# Notebook: antibody Fv edits against acylphosphatase from *Rubellimicrobium rubrum*

Target, acylphosphatase: MQGCPVQNDIANLDPSETRARFFISGKVDSQKFPGWIEHYAGRLGLQGRVSAVRPGEVEVIVSGPPDLLDALEIGCSLGPIEVLVDHVRRESLPG

Starting binder, an antibody Fv, and the first reference: VH: QVQLQQSGPELVKPGVSVKISCKASGYTFRYFDMYWVKQRPGQGLEWIGWILTALSYSKYNEKFKGKATLTADTSSSTASMQLSSLTSEDSAVYFCARDGWDPFAYWGQGTSVTVSS VL: DIVLTQSPASLAVSLGQRATISCRASESVDYHGISYMNWYQQKPGQPPKLLIYRASNLGSGIPARFSGSGSRTDFTLTINPVEADDVATYYCQQSVKIPDTFGSGTKLEIK

Computed backbone of the complex, before any changes:
């Protein structure tokens, strides 16, 4: 699946949705990072919010198409210039 | 070094299609989105759309739905845009740009499309 | 769509002086305390070059004489001091709401 093109028009996206929790760790204490995450998730069309902020870790709950959750994980692994992300861990959540 | 190398100029007749390529090097292609921008001579910049290169998932400016089709091939690190049913309104320079930590920090050199009547 | 209105459309500034370019958005480009307004420089025959991102952050490799300020709907790009290499057209761009939109441009010339 990774690397295979997914033919989609945003209007024809698979409606099946998945819920997940992301744990984003590293030098991620910037007060602007939670807003950046939610903005990026919104641009992807996902429903997501930061659910917890701890020293060195941000927790995100997000739902949407599985492929777009994969995209969010990649984006968070890179992060904005204000942070240095070491690791992103995903935990699937019941629907 | 990050580079985006676009295909060469196109001189085409109205009603046909053209495909512009944007070959990336110097970074891991599937980790970054690709944006496409139109610039008509002496005019400003218009955002066409954006593609997640890992998934071939795209979002378009509504103005360009039906006109532009964005694709990406991770095996060749190449993003492409097809413009269909060309008219004189489509004569422009088209840029690809990579989203990095900074929005639109890396740009291709541009591809000129001229639609002769 | 968010309309970005730049002013002035052109300006002429003496070497060593300050240039100030304004960008006004038809609606706020802020999201959770972050202004998603960017600035680009474009010289003839070249692609745009990122100067400022998220209102006030200097792009990589951009001289400190470029700066950005503002929030919500009103933004300013300042070039101080202006050098000969700054002759170009400058564009603001918002990335808070799809579709991303650009201002109409401001052409800077040296007197």

Structures and outcomes here are all computed by a structure prediction model; no assay has measured any of them. Residues are numbered sequentially along each chain.

## Trial 1: VH Y35F + VH L52F

VH Y35, in CDR-H1, made slight contact with the target's R43. VH L52, in CDR-H2, lay against the target's A71. The edit gave both positions a phenylalanine.

With VH Y35F + L52F, predicted binding deteriorated against the reference, which stayed as it was. Neither new side chain could be placed with confidence, so the contacts do not explain the loss. Phenylalanine is bulkier than leucine and may have fitted poorly at VH 52, but the two changes were not separated.

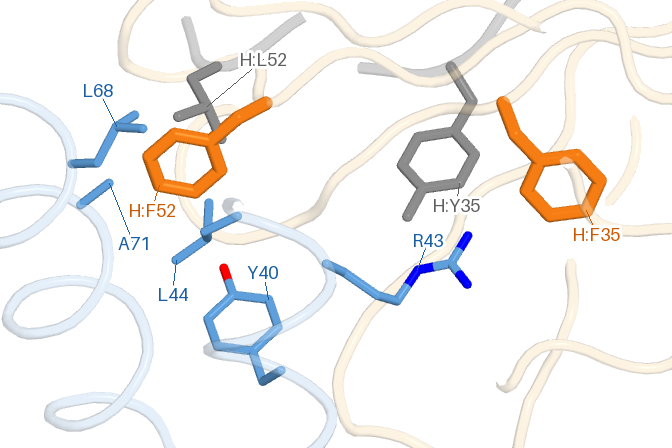
Close-up of VH Y35F + L52F near the target's Y40, R43, L44, L68 and A71, with old side chains in gray, new ones in orange and target residues in blue. Only one of the repeated predictions is pictured each time, with dashes for its possible hydrogen bonds; the description keeps to bonds found in a majority of the models.

## Trial 2: VH Y57F + VL Y36W

VH Y57, in CDR-H2, rested on the target's I10, L13 and L68. VL Y36, in CDR-L1, lay against the target's H39. Both edits exchanged one aromatic side chain for another.

In the VH Y57F + VL Y36W variant, the binder's modelled hold on the target was about unchanged, and the edit was not carried forward. VH F57 kept its three contacts and added the target's N8 and D9. VL W36 kept H39 and also reached the target's W36, while VH D33 gained an H-bond to the target's Y40. Preserved aromatic character probably explains why so little was lost.

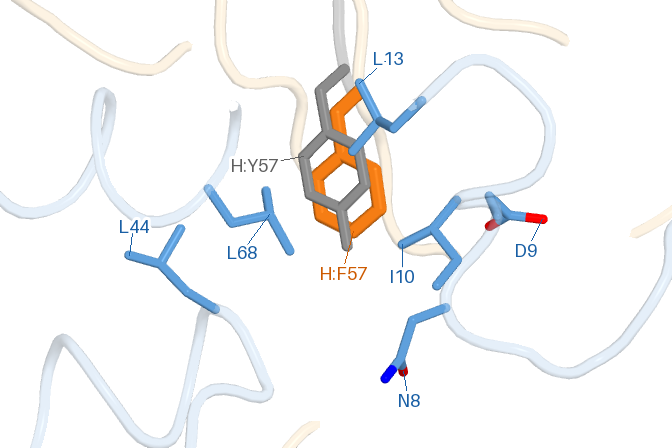
Close-up of VH Y57F with the target's N8, D9, I10, L13, L44 and L68.

## Trial 3: VH F32Y + VH G100R

VH F32, in CDR-H1, sat against the target's L78. VH G100, in CDR-H3, had no lasting contact with the target. The edit put a tyrosine at the first position and a long, positively charged arginine at the second.

VH F32Y + G100R seemed to enhance predicted affinity, and the variant became the reference. VH Y32 still met L78. VH R100 formed an H-bond to the target's Y40 and lay against Y40 and G75, a reach that glycine, with no side chain, could not have. The whole pose also shifted: VH Y35 gained an H-bond to the target's R43, while VH Y57 lost L13. The gain therefore cannot be assigned to either edit alone.

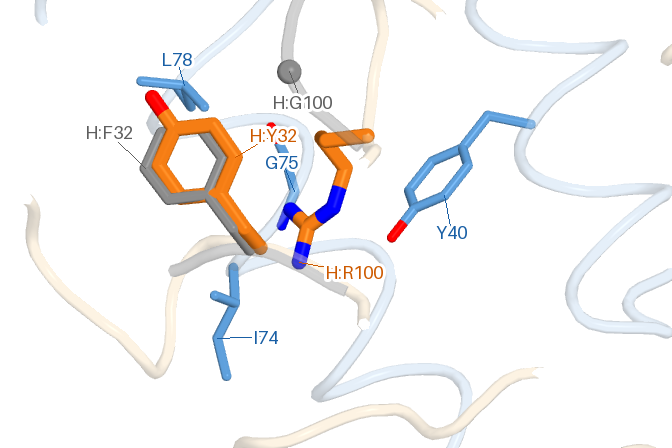
Close-up of VH F32Y + G100R, the old binder laid onto the new pose, with the target's Y40, I74, G75 and L78.

## Trial 4: VH Y57F + VL I34L + VL G59L

In the new reference, VH Y57 rested on the target's L68. VL I34, in CDR-L1, lay against the target's K32, G35 and W36. VL G59, in CDR-L2, had no lasting contact.

It seemed that the VH Y57F + VL I34L + VL G59L variant would bind the target less strongly than the reference, which was kept. VH F57 touched the target's D9, I10 and L68, VL L34 kept K32 and G35, and VL L59 only brushed I81. The pose moved again. VL N57 gained an H-bond to K32, but VH Y35 lost its H-bond to R43 and VH R100 lost its packing on Y40 and G75. Those losses may have outweighed the new contacts.

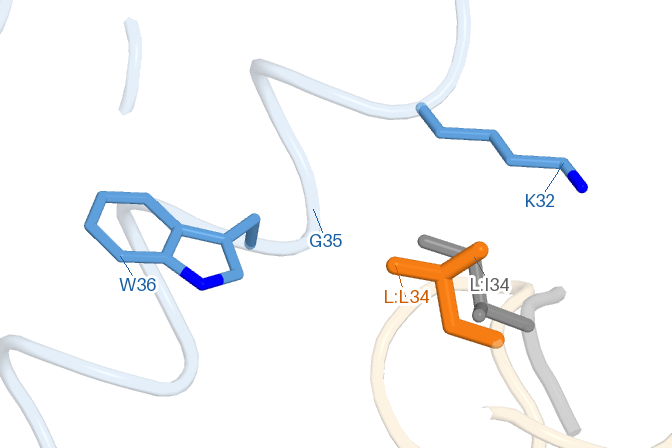
Close-up of VL I34L with the target's K32, G35 and W36.

## Trial 5: VH L52V + VL Y31S + VL I34L + VL Y36W

VH L52 now lay against the target's L44. In CDR-L1, VL Y31 touched the target's E38 and H39, VL I34 covered K32, G35 and W36, and VL Y36 met H39. The edit trimmed the first two side chains, swapped isoleucine for leucine and enlarged the last aromatic ring system.

With VH L52V + VL Y31S + I34L + Y36W, predicted binding improved greatly over the reference, and all four edits were carried forward. VH V52 made light contact with the target's Y40, L44 and A71, and VL S31 with H39. VL L34 kept all three of its neighbours. VL W36 held H39 and added the target's W36, plausibly because tryptophan offers a broader aromatic surface. VL H32 also gained contact with G35, although VH W101 gave up contacts with I37, G75 and C76. The credit belongs to the group.

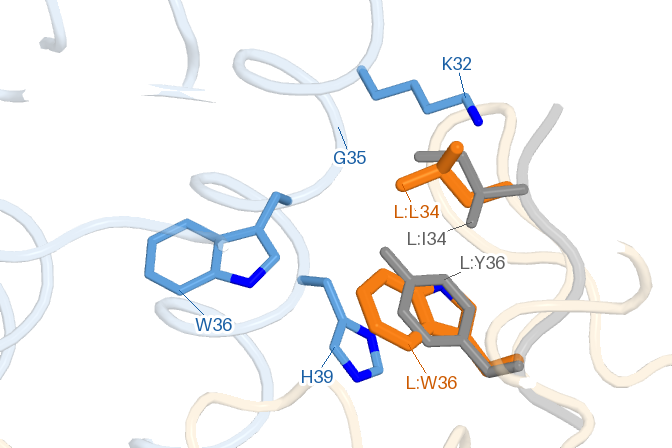
Close-up of VL I34L + Y36W with the target's K32, G35, W36 and H39.

## Trial 6: VH R100L + VL H32Y + VL W36N + VL Y53N

The side chain of VH R100 now made an H-bond to the backbone of the target's G79. VL H32 lay against G35, E38 and H39, and VL W36 against the target's W36 and H39. VL Y53, a framework residue, lightly touched I81 and E82.

In the VH R100L + VL H32Y + W36N + Y53N variant, the binder's predicted hold on the target was far weaker, and the reference stood. VH L100 met only Y40, VL Y32 kept E38 and H39, VL N36 had no lasting contact, and VL N53 barely reached the target's W36. VL R54 also lost its salt bridge with E82. Asparagine is small and polar, so it probably could not replace the tryptophan's aromatic contacts, though four edits share the result.

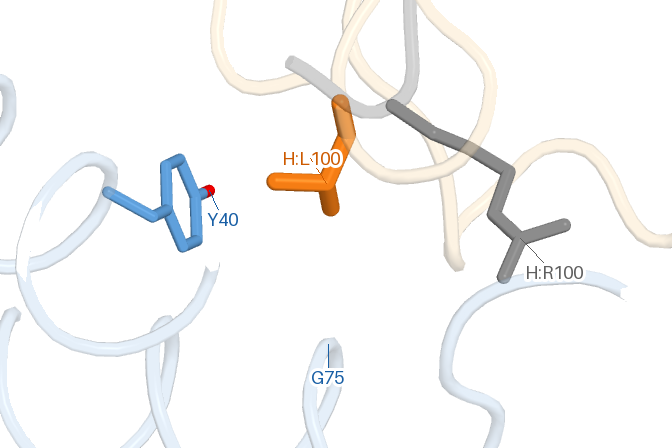
Close-up of VH R100L, the old binder laid onto the new pose, with the target's Y40 and G75.

## Trial 7: VL Y53L + VL D100S

VL Y53 made its light contact with the target's I81 and E82. VL D100, in CDR-L3, formed a salt bridge with the target's R43.

VL Y53L + D100S seemed to diminish predicted affinity by a wide margin, and the reference was unchanged. Neither new residue kept a lasting contact. VH D99 picked up a salt bridge with R43, but VL S95 lost its backbone H-bond to that same residue. Serine carries no charge to pair with arginine, which is a likely part of the loss.

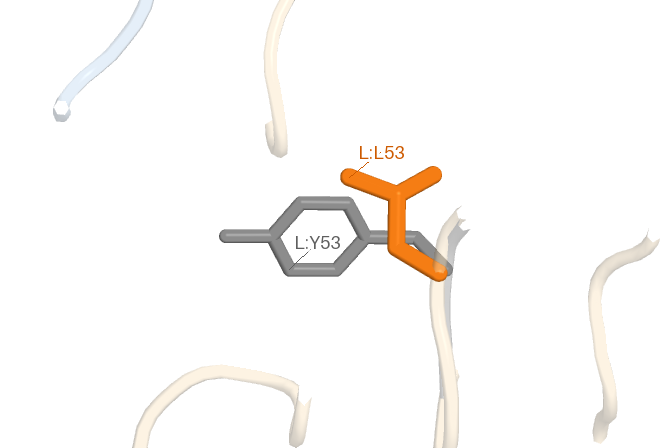
Close-up of VL Y53L, the old binder laid onto the new pose, with no target residue close enough to be drawn.

## Trial 8: VH W101G + VH P103L + VL V96S

VH W101, in CDR-H3, covered the target's W36, Y40 and G75. VH P103, in the same loop, had no lasting contact. VL V96, in CDR-L3, lightly touched H39 and R43.

It seemed that the VH W101G + P103L + VL V96S variant would bind the target more strongly than the reference, and it took over that role. VH G101 made an H-bond to the target's W36 through its own backbone, VH L103 lay against I81, and VL S96 kept a light touch on H39. VH R100 also reached I81, while VH D102 gained an H-bond to H39 and contact with R43. Removing the bulky tryptophan may have made room for these neighbours, but the edits were not tested apart.

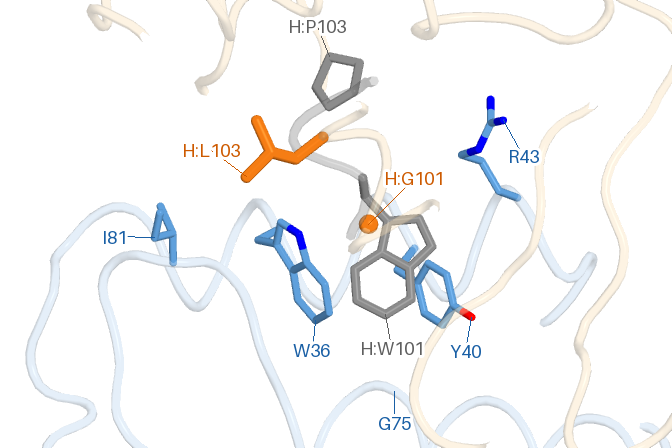
Close-up of VH W101G + P103L with the target's W36, Y40, R43, G75 and I81.

## Trial 9: VH Y32S + VH A54H + VH Y57F + VL H32W

VH Y32 lay against the target's L78, VH A54 in CDR-H2 skimmed I74, and VH Y57 covered L13 and L68. VL H32 touched G35, E38 and H39 and made an H-bond to E38.

With VH Y32S + A54H + Y57F + VL H32W, predicted binding deteriorated, and the reference was retained. VH H54 gained A71 and I74, and VH F57 spread over D9, I10, L13, L44 and L68. Against that, VH S32 hardly met L78, and VL W32 kept its three neighbours without the H-bond to E38. Serine is probably too small to replace tyrosine beside the leucine.

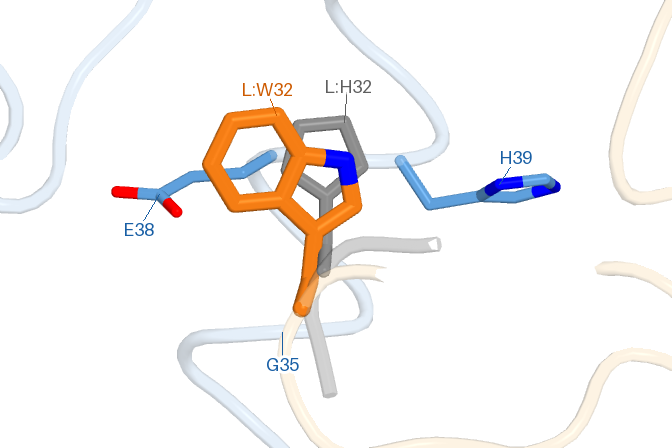
Close-up of VL H32W with the target's G35, E38 and H39.

## Trial 10: VH R30L + VH Y31M + VH D102K

In CDR-H1, VH R30 lightly touched the target's I74 and VH Y31 lay against it. VH D102, in CDR-H3, had an H-bond to H39 and a salt bridge with R43.

In the VH R30L + Y31M + D102K variant, the binder's modelled hold on the target was weaker, so nothing was carried forward. VH L30 still grazed I74, and VH M31 added S77 and L78. VH K102, however, sat against R43 with the same charge. Repulsion where there had been attraction is the likeliest reason.

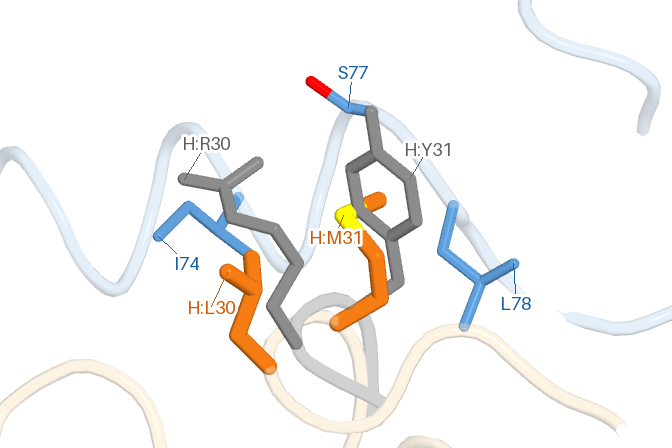
Close-up of VH R30L + Y31M with the target's I74, S77 and L78.

## Trial 11: VH G101D + VL W36N

VH G101 held the target's W36 through a backbone H-bond. VL W36 lay against the target's W36 and H39.

VH G101D + VL W36N seemed to diminish predicted affinity severely, and the reference remained. VH D101 kept an H-bond to the target's W36 and touched P80, but its negative charge came close to that of E82. VL N36 only grazed H39, and VH R100 and L103 both lost I81. Like charges near E82 may have hurt, alongside the lost aromatic contact.

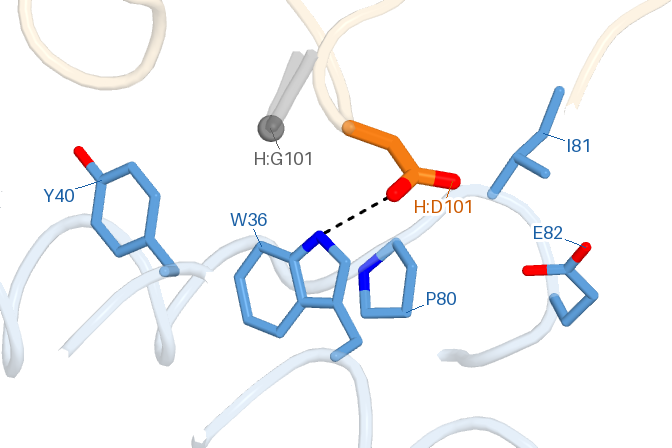
Close-up of VH G101D with the target's W36, Y40, P80, I81 and E82.

## Trial 12: VH Y57R + VH R100Q + VH L103P + VL L34F

VH Y57 rested on the target's L13 and L68. VH R100 met L78 and I81, with a side-chain H-bond to the backbone of G79. VH L103 lay against I81, and VL L34 against K32, G35 and W36.

It seemed that the VH Y57R + R100Q + L103P + VL L34F variant would bind the target less strongly than the reference, which stayed. VH R57 formed a salt bridge with D67, and VH Q100 kept the bond to G79. But VH P103 had no lasting contact, VL F34 lost W36, and VH D102 left H39 and R43 to sit near the like-charged E82. The new salt bridge apparently did not repay these losses.

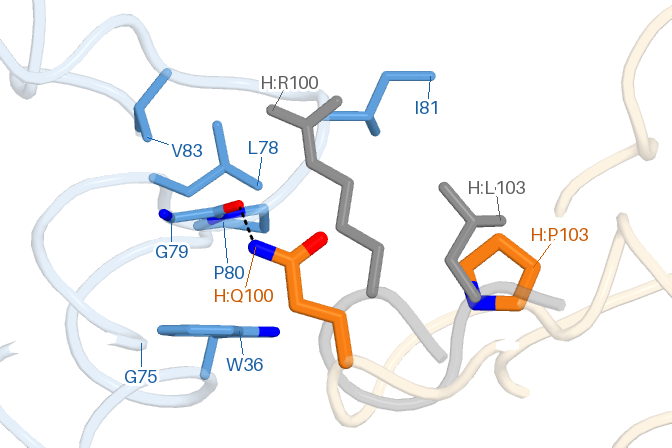
Close-up of VH R100Q + L103P with the target's W36, G75, L78, G79, P80, I81 and V83.

## Trial 13: VH D33S + VH Y57D + VH R100E

VH D33, in CDR-H1, made an H-bond to the target's Y40. VH Y57 covered L13 and L68, and VH R100 held L78, I81 and the backbone of G79.

With VH D33S + Y57D + R100E, predicted binding deteriorated sharply, and the reference was kept. None of the three new side chains could be placed reliably, so no contact accounts for the result. A charged aspartate would be expected to suit the greasy L13 and L68 poorly.

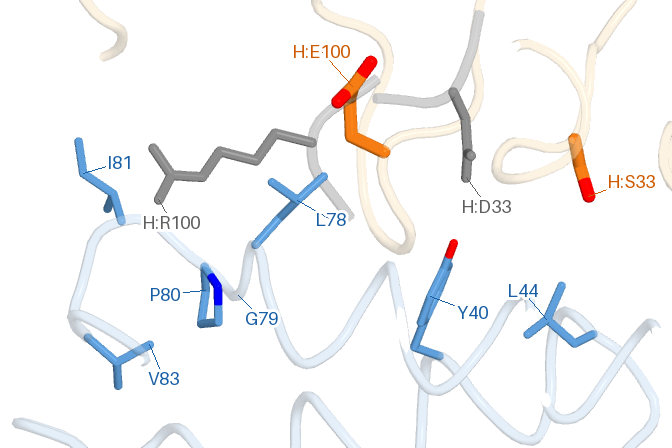
Close-up of VH D33S + R100E with the target's Y40, L44, L78, G79, P80, I81 and V83.

## Trial 14: VH L55M + VH R100L + VL H32Q

VH L55, in CDR-H2, lay against the target's D70 and A71. VH R100 held L78, I81 and the backbone of G79, while VL H32 covered G35, E38 and H39 and had its H-bond to E38.

In the VH L55M + R100L + VL H32Q variant, the binder's predicted hold on the target was weaker, and the reference stood. VH M55 added D67, and VH L100 met W36, Y40 and L78. VL Q32 kept only G35 and E38, without the H-bond. VH D102 lost its salt bridge with R43. Leucine can bury greasy surface but cannot replace arginine's H-bond, a probable contributor.

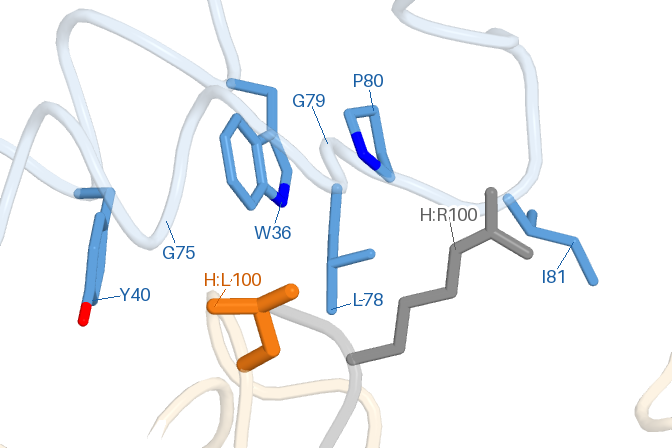
Close-up of VH R100L with the target's W36, Y40, G75, L78, G79, P80 and I81.

## Trial 15: VH Y32W + VH W50S + VH R100I

VH Y32 lay against the target's L78, and VH W50, in CDR-H2, against R43 and L44. VH R100 had the same contacts as before.

VH Y32W + W50S + R100I seemed to diminish predicted affinity, and the reference did not change. VH W32 still met L78 and VH I100 touched W36, Y40 and L78, but VH S50 had no lasting contact. VH D102 again lost H39 and R43. Small, polar serine probably could not fill the place of tryptophan.

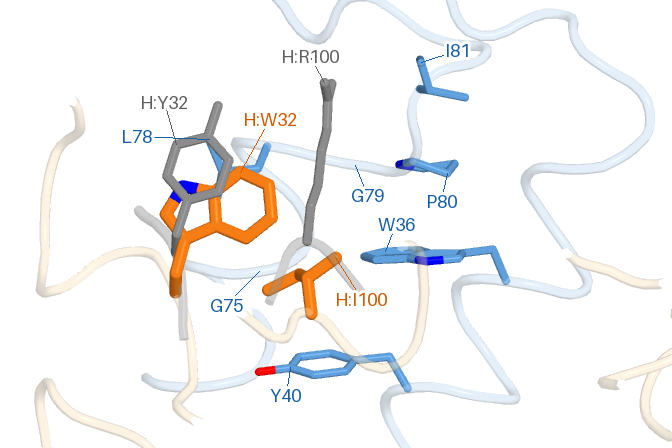
Close-up of VH Y32W + R100I with the target's W36, Y40, G75, L78, G79, P80 and I81.

## Trial 16: VH D33V + VH K59L

VH D33 made its H-bond to the target's Y40. VH K59, in CDR-H2, lightly touched R43, L44 and G45.

It seemed that the VH D33V + K59L variant would bind the target far less strongly than the reference, which was kept. VH V33 merely grazed Y40, and VH L59 only R43. VH W50 gained Y40, but VH D102 lost H39 and its packing on R43. Valine's side chain cannot form the H-bond that aspartate made, a likely part of the drop.

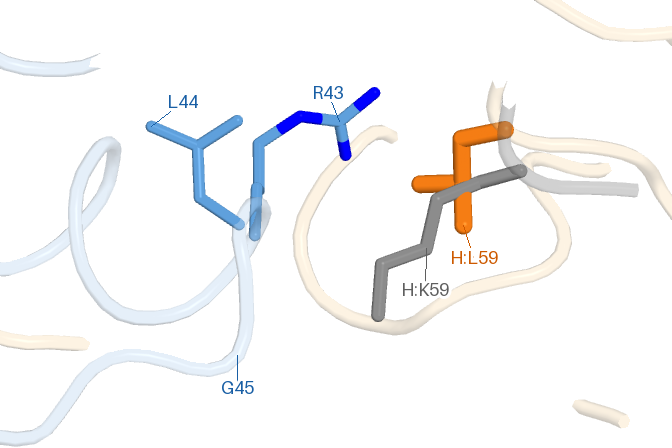
Close-up of VH K59L with the target's R43, L44 and G45.

## Overall best

The variant from trial 8 remained the best, with predicted binding far better than that of the starting design.

Final binder: VH: QVQLQQSGPELVKPGVSVKISCKASGYTFRYYDMYWVKQRPGQGLEWIGWIVTALSYSKYNEKFKGKATLTADTSSSTASMQLSSLTSEDSAVYFCARDRGDLFAYWGQGTSVTVSS VL: DIVLTQSPASLAVSLGQRATISCRASESVDSHGLSWMNWYQQKPGQPPKLLIYRASNLGSGIPARFSGSGSRTDFTLTINPVEADDVATYYCQQSSKIPDTFGSGTKLEIK

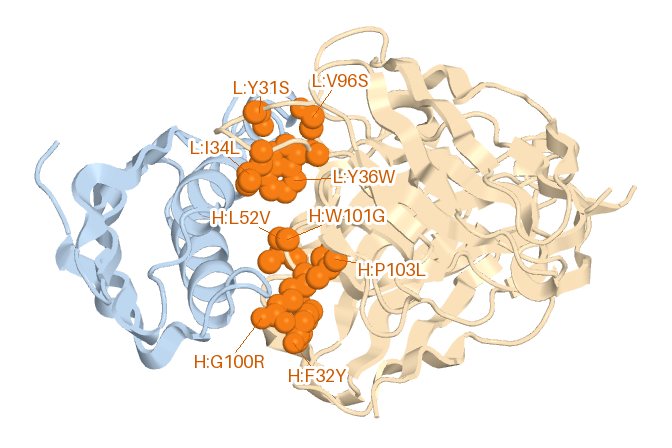
The whole final complex, with the target in pale blue, the binder in pale orange and the side chains that differ from the start as orange spheres.

## What this target wants from a binder

The predictions favor aromatic and greasy side chains over the target's exposed hydrophobic patches. VH Y32 serves L78, VH Y57 serves L13 and L68, and VH W50 serves L44 beside R43. Phenylalanine at VH 57 was neutral in one pairing, while arginine and aspartate there appeared only in losing groups. In CDR-L1, VL L34 and W36 cover the target's W36 and its surroundings. Asparagine at VL 36 featured in two large losses, each time with other edits.

Charge should oppose charge. Around the target's R43, the predictions favor acids at VH 102 and VL 100; around E82, they favor VL R54. Lysine at VH 102 and aspartate at VH 101 both put like charges close together, and both variants fell.

Polar reach matters too. VH D33 bonds to Y40, VL H32 to E38, and VH R100 to the backbone of G79 while also touching L78 and I81. Every replacement tried at these three positions came in a losing group, so each looks worth keeping, though none was tested alone. In CDR-H3, small G101 beside greasy L103 is the favored pairing, with the credit still shared.